Fitting an antibody to an aromatic and acidic surface

How does an antibody cover exposed aromatic rings when a run of aspartates lies right beside them? The rings invite nonpolar packing, while carboxylates are costly to take out of water without a polar partner. That is the problem posed by our target, a predicted pPIWI-associating nuclease group 2 domain-containing protein from Alphaproteobacteria. Nothing here has been measured; every structure and every effect on binding is a model's prediction.

The target: MSEIDEEKAQDLKERIVRILRATDVSTTDAWQDLSVLSFNTVVDSLETFEDEIFVTDKHFFGPILWHVTLNYDDDDGGITISESFPGKFEGELSDDGGTITVSQVTADTSSFYK

The starting antibody Fv: VH: QVQLVQSGAEVKKPGSSVKVSCKASGGSIRKSPISWVRQAPGQGLEWMGWIKPKNDRANYAQKFQGRVIITADESSNTAYMELNSLKSEDTAVYYCAKYKILRGSSPSPNFVATLGIWGQGTMVTVSS VL: DIVLTQTPLSLPVSLGDQASISCRSSQSLLHSRSPIFLHWYLQKPGQSPKLLIYKVSDRYSGVPDRFSGSGSGTDFTLKISRVEAEDLGVYFCSQSPLNFPATFGAGTKLELK

Backbone model:
């Protein structure tokens, strides 16, 4: 792969990460699984790794690591728990490659129930 | 010790609306979720919906979607439940209830949240 | 949706009797995405419901040890070893995941013969 092709691939992955981090989690499938874990689930951050993003044709996908705070407060104090859950994203590039659309964002919260 | 005091009984005509208030004392209306539960005469308990802390959007049971509005006003320490387009089958006692965190001896998780604090109930009668 | 079916709907007793109330869930209350716990409430005449048993078998503060809860999966039982007058009323089983919503059984009325 030429140095120019590597720079373009890296630039694309950096753009994907920016769009992913700008995504309102409340509009995603991940939120359905994260929000149910507490009285007030707060997404503290989302990690993704550019070197684990795969682009095949006009389709891309990669892993997510969700860092969340689970709040179970009541008037006598309460419980606050920090958790991390794996997840995934995928999406598409437009035909001209100018538009990046994230189509699925998920979280796997199965470890919370074990 | 948190207490919930609800507004007084109401008599309503079909097609009208009712708004029941639930005022907290000894604690905050917004510290834990507030649920609304109703009980028709001689019937069981029916969960209507709730509003969670730090979230102004309530969630509703499917049966009530589109007819019920649950809100909370932190400044007055009061929650509200409004039920629209009343029918005779909406005649019931309406309860507000707050969640309490309870630690148990059972295996993980070692705590549970359940409706531990209940208002006294508000009778709403819908008749022509 | 989870349906909780209580039996019996009415349980006539004499004071001092042992009483047993059943609650059956339409689905197992063990759920891989959201743990679901079964609770018991007592509603005395003219009063709001009061929490009695939480997490299947844990007694809420102030609840006498004549009340015991048991069960797992789909089948749950509340037992009263010796019924007292203050125990009369309607008993509801309820399930709630950590996050909601709660579901209630139809109730079992414990009443004098």
């Amino acid at each position: 792969m030429s140095e120019i092709d590597e720079e373009k691939a890296q630039d694309l992955k950096e753009r994907i990460v920016r769009i992913l981090r700008a995504t309102d989690v409340s509009t995603t499938d991940a939120w359905q699984d994260l929000s149910v874990l507490s009285f007030n689930t707060v997404v503290d951050s989302l990690e993704t790794f550019e070197d684990e993003i795969f682009v095949t044709d006009k389709h891309f996908f990669g892993p997510i690591l969700w860092h969340v705070t689970l709040n179970y407060d009541d008037d006598d104090g309460g419980i606050t728990i920090s958790e991390s859950f794996p997840g995934k994203f995928e999406g598409e590039l437009s035909d001209d490659g100018g538009t990046i659309t994230v189509s699925q964002v998920t979280a796997d919260t199965s470890s919370f129930y074990k | 010790q948190v207490q919930l005091v609800q507004s007084g009984a109401e008599v309503k005509k079909p097609g009208s609306s009712v708004k029941v208030s639930c005022k907290a004392s000894g604690g905050s209306i917004r510290k834990s979720p507030i649920s609304w539960v109703r009980q028709a005469p001689g019937q069981g308990l029916e969960w209507m919906g709730w509003i969670k802390p730090k979230n102004d959007r309530a969630n509703y049971a499917q049966k009530f979607q589109g007819r019920v509005i649950i809100t909370a006003d932190e400044s007055s320490n009061t929650a509200y439940m409004e039920l629209n387009s009343l029918k005779s089958e909406d005649t019931a006692v309406y309860y507000c209830a707050k969640y309490k965190i309870l630690r148990g001896s059972s295996p993980s998780p070692n705590f549970v949240a359940t409706l531990g604090i209940w208002g006294q109930g508000t009778m709403v009668t819908v008749s022509s | 949706d989870i349906v909780l079916t209580q039996t019996p709907l009415s349980l006539p007793v004499s004071l001092g009797d042992q009483a047993s109330i059943s609650c059956r869930s339409s689905q197992s209350l063990l759920h891989s995405r959201s743990p679901i716990f079964l609770h018991w409430y007592l509603q005395k005449p003219g009063q709001s419901p009061k929490l009695l048993i939480y997490k299947v078998s844990d007694r809420y503060s102030g609840v006498p040890d004549r009340f015991s809860g048991s069960g797992s999966g789909t089948d749950f039982t509340l037992k009263i070893s010796r019924v007292e007058a203050e125990d009369l009323g309607v008993y509801f089983c309820s399930q709630s995941p950590l996050n909601f919503p709660a579901t209630f059984g139809a109730g079992t009325k414990l009443e004098l013969k």

Numbering is sequential along each chain. Binder residues are marked VH or VL, and unmarked residues are the target's. Each design is made from the incumbent, the best so far.

1. Do we gain or lose affinity with asparagine in place of VH Ser32, valine in place of VH Lys100 and tyrosine in place of VH Ile101? The predicted loss is large. In CDR-H3, VH Lys100 pairs with Asp76, while VH Ile101 nestles among Phe39, Tyr72, Asp74 and Ile79. In CDR-H1, VH Ser32 touches Phe39 and Asp74. The variant cannot be placed reliably, so lost charge and crowding are only plausible causes.

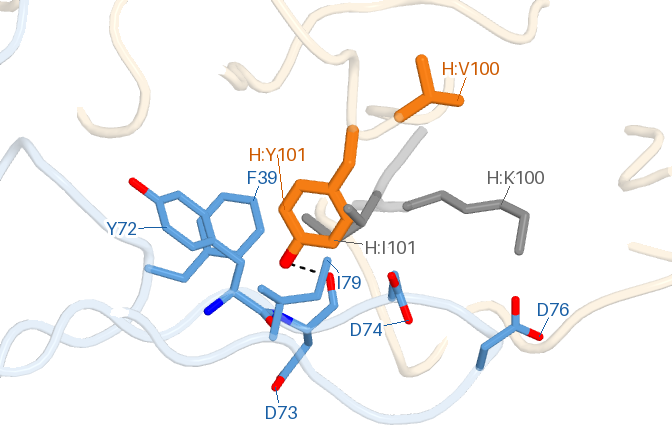
Tyrosine in place of VH Ile101 and valine in place of VH Lys100, near Phe39, Tyr72 and Asp76, with old side chains gray, new ones orange and target residues blue. Here and below, any dashes link polar atoms that lie close in one sampled model; the text follows the consensus of the predictions, so the two can differ.

2. Does binding improve, suffer or hold with phenylalanine in place of VH Pro33, isoleucine in place of VL Ser34 and asparagine in place of VL Leu98? It is expected to suffer badly. VH Pro33 rests on Phe39 and VL Leu98, in CDR-L3, on Tyr72; VL Ser34 has no lasting contact. An amide may suit Tyr72 less than leucine does, but no dependable structure emerges to check that.

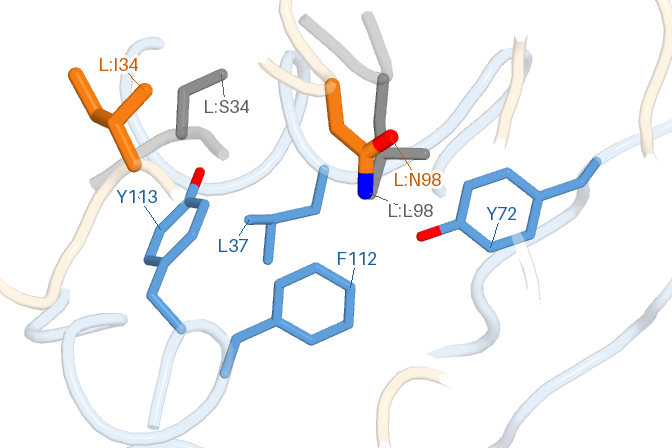
Asparagine in place of VL Leu98 and isoleucine in place of VL Ser34, with Tyr72, Phe112 and Tyr113.

3. Is binding worse or better with aspartate in place of VH Ser32, serine in place of VH Ile101 and leucine in place of VL Pro35? Far worse, the model predicts, leaving the new contacts uncertain. VL Pro35 has no steady partner to lose. Presumably the added carboxylate repels Asp74, or serine offers too little nonpolar surface to Tyr72 and Ile79.

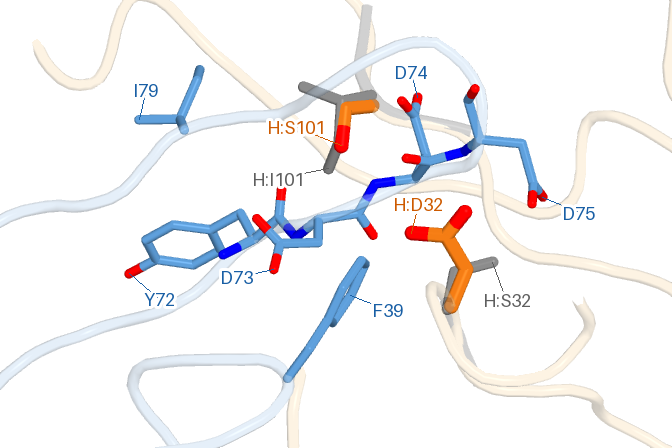
Serine in place of VH Ile101 and aspartate in place of VH Ser32, overlaid on the incumbent's pose near Phe39, Tyr72 and Asp74.

4. How would you classify asparagine in place of VH Ser32, aspartate in place of VH Ile101 and lysine in place of VL Arg33? As strongly affinity-reducing in the prediction. VL Arg33 makes no regular contact, whereas the new aspartate would sit among hydrophobic groups and next to Asp74. That makes it a suspect, though the variant's placement is unresolved.

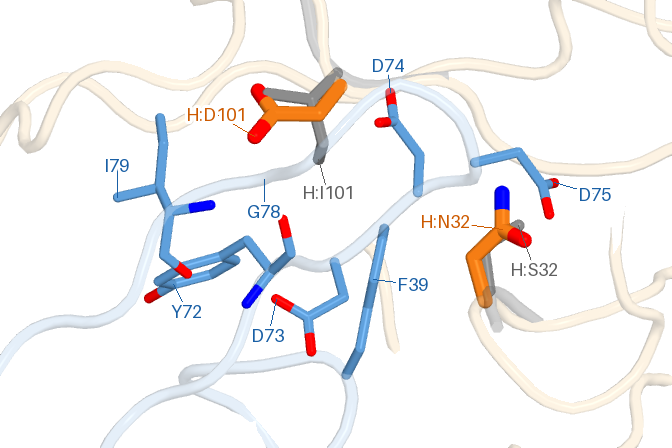
Aspartate in place of VH Ile101 and asparagine in place of VH Ser32, overlaid on the incumbent's pose near Phe39, Asp74 and Ile79.

5. Would we improve on the incumbent with arginine in place of VH Lys98, glycine in place of VH Tyr99 and phenylalanine in place of VL Leu98? No, this is a predicted setback, with no trustworthy pose. Arginine could preserve the salt bridge to Asp75, but glycine removes a ring that lies against Phe39 and may loosen CDR-H3. Phenylalanine might also fit poorly beside Tyr72.

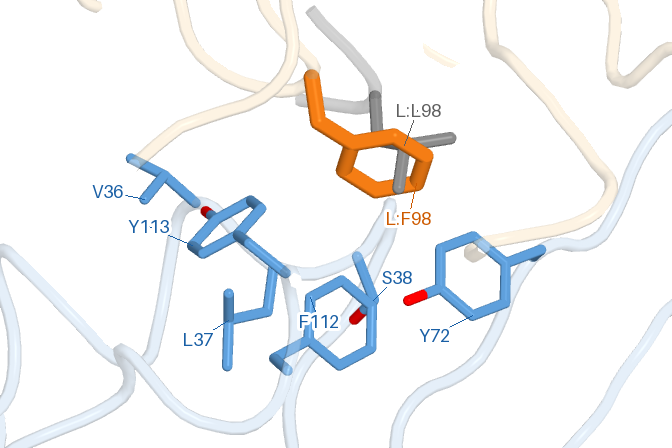
Phenylalanine in place of VL Leu98, with Val36, Leu37 and Tyr72.

6. Does the antibody bind more tightly with leucine in place of VH Arg57, valine in place of VH Ala113 and lysine in place of VL Arg33? Yes, modelled binding is tighter, and all three edits carry forward. In CDR-L1, VL Lys33 now forms a salt bridge with Glu83 and leans on Phe112, while VL Ser34 bonds backbone to backbone with Phe112. VH Val113 keeps alanine's contact with Phe39, and VH Leu57 merely grazes Ser35. The engaged light-chain loop may explain the gain, though no edit is isolated.

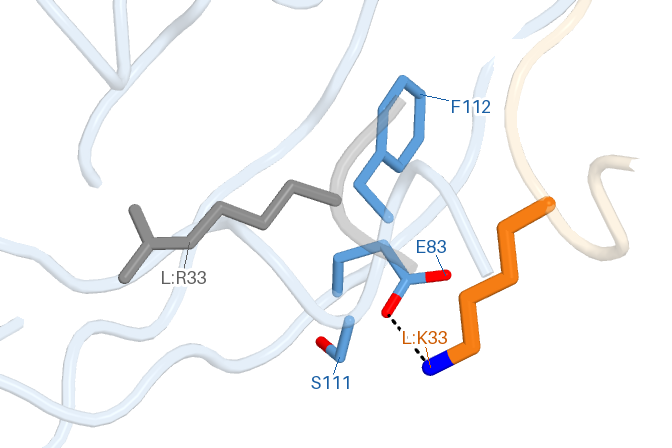
Lysine in place of VL Arg33, near Glu83 and Phe112, with the old binder laid onto the new pose.

7. Is affinity gained or lost with leucine in place of VH Ile101, proline in place of VH Phe111 and aspartate in place of VL Ser32? Lost, by the prediction. Leucine keeps Tyr72 and the backbone bond to Asp74 but gives up Ile79, suggesting that branching matters. Proline retains phenylalanine's partners, Tyr72, Ile79 and Ile81. Aspartate forfeits serine's hydrogen bonds to Lys114, and the Glu83 salt bridge also disappears.

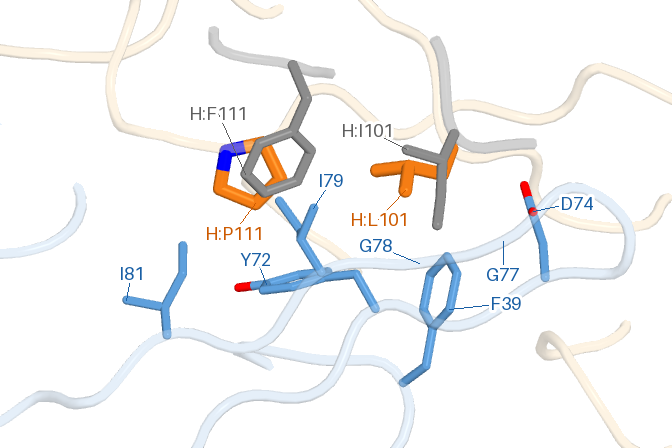
Leucine in place of VH Ile101 and proline in place of VH Phe111, with Tyr72, Ile79 and Ile81.

8. What is your estimate for threonine in place of VH Val112? It is predicted to improve binding, and it joins the incumbent. Neither side chain steadily touches the target from this CDR-H3 position. Elsewhere, VH Ser32 picks up Asp74 and VL Ile36 meets Tyr113, while VL Asn99 leaves Val36. The benefit appears indirect, and the contacts do not reveal its cause.

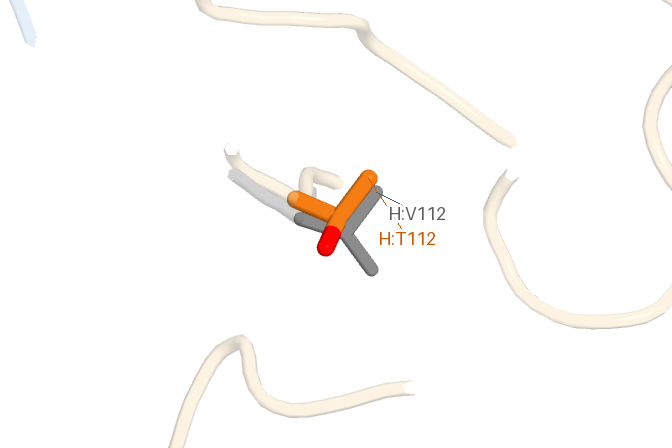
Threonine in place of VH Val112, with no target residue near enough to draw.

9. Is binding worse or better with isoleucine in place of VH Ser28? Neither; computed binding is about the same, and serine stays. Both residues hydrogen-bond to Asp75 through their backbone, which probably explains why this CDR-H1 side chain makes so little difference.

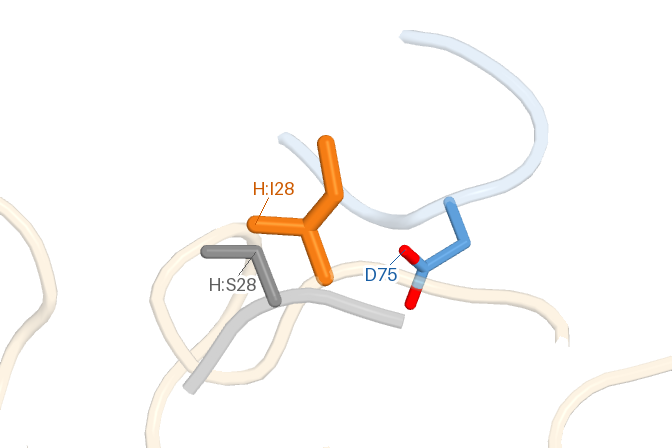
Isoleucine in place of VH Ser28, beside Asp75.

10. Is a design with histidine in place of VH Ser32, methionine in place of VL Leu98 and tyrosine in place of VL Asn99 enhancing, reducing or neutral? It sharply reduces predicted affinity. Histidine loses serine's packing against Phe39 and Asp74, only brushing Asp73 and Asp75. The CDR-L3 pair abandons Tyr72 and Tyr113, contacting just the stretch from Val36 to Phe39. Added bulk may be unseating both loops.

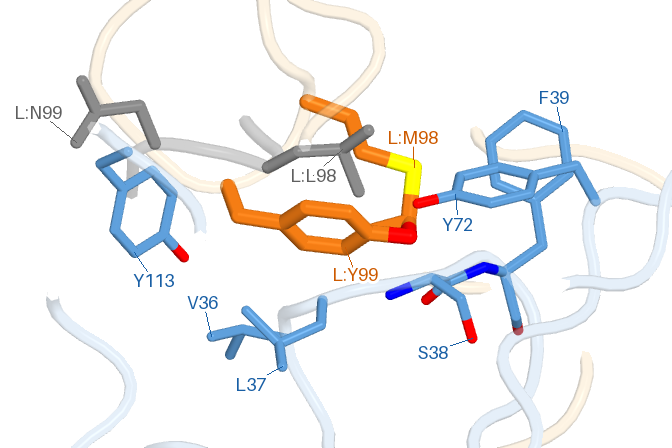
Methionine in place of VL Leu98 and tyrosine in place of VL Asn99, with Val36, Ser38, Phe39 and Tyr113.

11. Would trading the incumbent for glutamine in place of VH Asn55, valine in place of VH Ile101 and proline in place of VL His31 help? Yes, it is a predicted improvement, and we keep all three. Valine, beta-branched like isoleucine, holds the same contacts. Glutamine exchanges a hydrogen bond to Asn40 for packing. Proline lets go of Tyr113, but VL Ser32 now lies against that residue, and VL Lys33 gains backbone bonds to Phe112 and Lys114. Perhaps proline shapes CDR-L1 for this pairing.

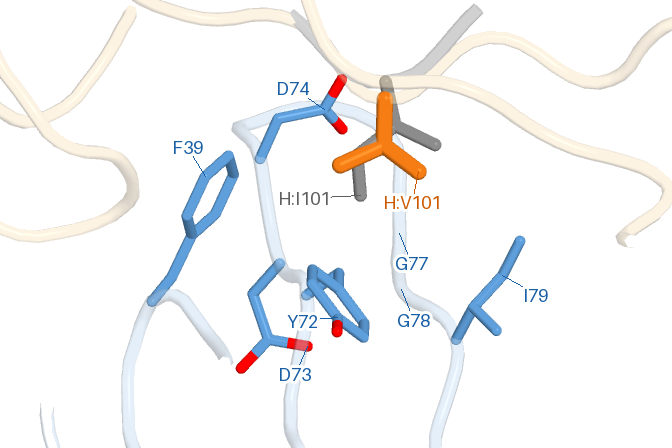
Valine in place of VH Ile101, with Tyr72, Asp74 and Ile79.

12. Is binding tighter with lysine in place of VH Ser32, lysine in place of VH Val101 and histidine in place of VL Lys33? No, it is modelled as much weaker. The new lysines form salt bridges with Asp74 and Asp73, respectively. Yet the antibody shifts, valine's packing on Tyr72 and Ile79 is gone, and histidine loses Glu83 and Phe112. The new charge pairs apparently cannot repay those losses.

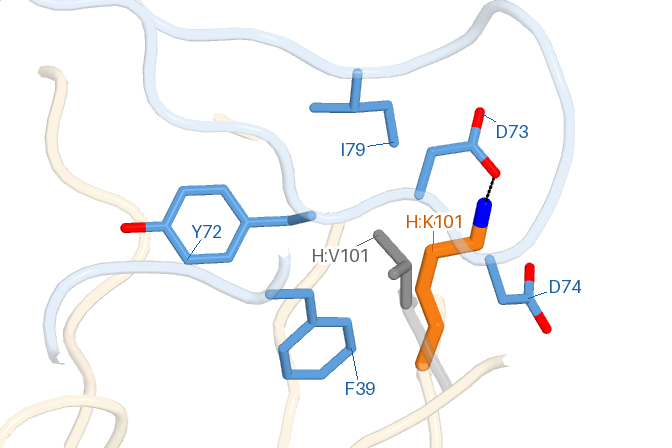
Lysine in place of VH Val101, with Tyr72, Asp73 and Asp74.

13. Do we gain or lose with serine in place of VH Asn59, proline in place of VH Lys100 and phenylalanine in place of VL Leu98? Predicted affinity falls steeply, and no clear binding mode emerges. VH Asn59 has no stable contact. Proline removes the charge facing Asp76 and may distort CDR-H3, while phenylalanine could crowd leucine's niche among Leu37, Phe39 and Tyr72.

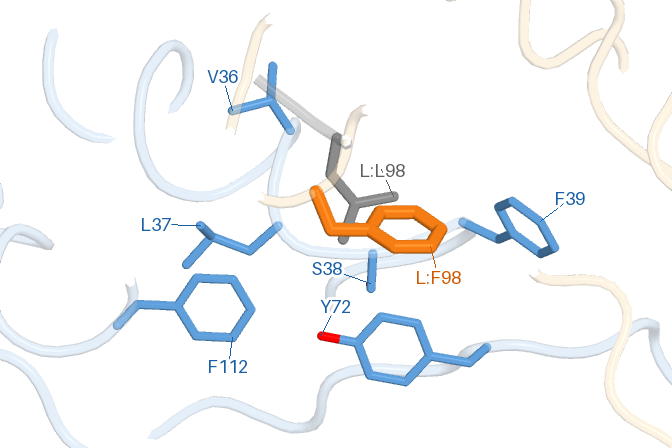
Phenylalanine in place of VL Leu98, with Leu37, Phe39 and Tyr72.

14. What do you expect from phenylalanine in place of VH Pro33, aspartate in place of VH Gln55 and tyrosine in place of VH Lys98? Computed binding improves, making this the incumbent. Phenylalanine takes over proline's contact with Phe39, so its presence in design 2 does not rule it out. In CDR-H2, aspartate leaves Asn40 to touch Trp31 and hydrogen-bond to Ser35, while VH Trp50 reaches Val36. Tyrosine surrenders the Asp75 salt bridge; the gains along the helix may outweigh that.

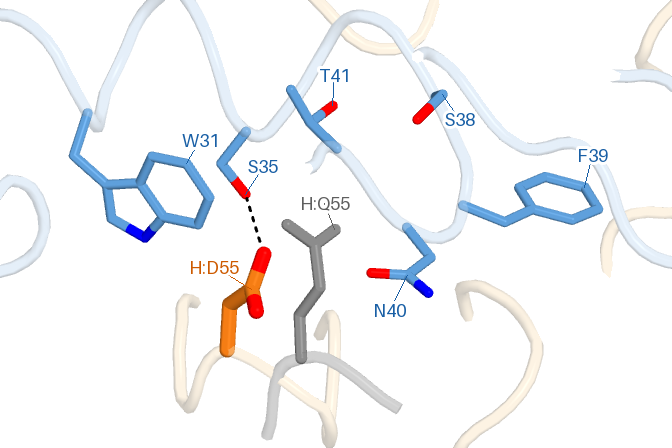
Aspartate in place of VH Gln55, with Trp31, Ser35 and Asn40.

Design 14 is the best overall, carrying edits from designs 6, 8 and 11 alongside its own. Its interface is confidently modelled, and it is predicted to bind far better than the start.

Its sequence: VH: QVQLVQSGAEVKKPGSSVKVSCKASGGSIRKSFISWVRQAPGQGLEWMGWIKPKDDLANYAQKFQGRVIITADESSNTAYMELNSLKSEDTAVYYCAYYKVLRGSSPSPNFTVTLGIWGQGTMVTVSS VL: DIVLTQTPLSLPVSLGDQASISCRSSQSLLPSKSPIFLHWYLQKPGQSPKLLIYKVSDRYSGVPDRFSGSGSGTDFTLKISRVEAEDLGVYFCSQSPLNFPATFGAGTKLELK

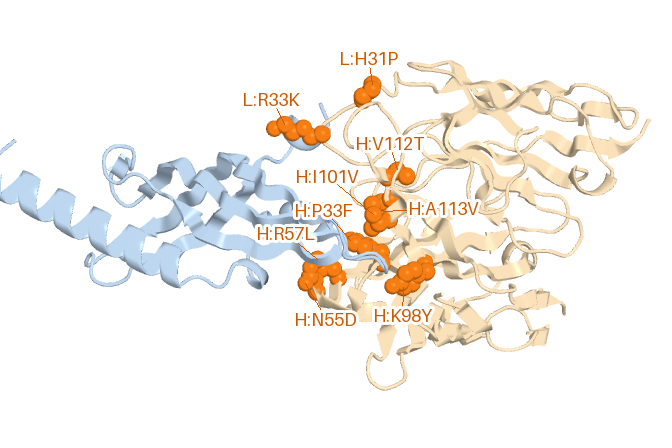
The final complex, with the target pale blue, the binder pale orange and side chains that differ from the start as orange spheres.

So what does this target want? The predictions favor nonpolar cover for Phe39, Tyr72 and Ile79, supplied by aromatic rings at VH 33, 99 and 111 and valines at VH 101 and 113. Around that core, they favor VL Lys33 facing Glu83, CDR-L1 backbone bonds to Phe112, and polar partners for Ser35 at VH 52 and 55. Threonine at VH 112 is the only edit with an individually established predicted benefit.

They disfavor designs that enlarge VH Ser32, replace VH Lys100 or VL Leu98, or abandon a beta-branched hydrophobic residue at VH 101, although those edits always come with others. Above all, they argue against chasing the acidic loop's charges at the expense of the packing beside it.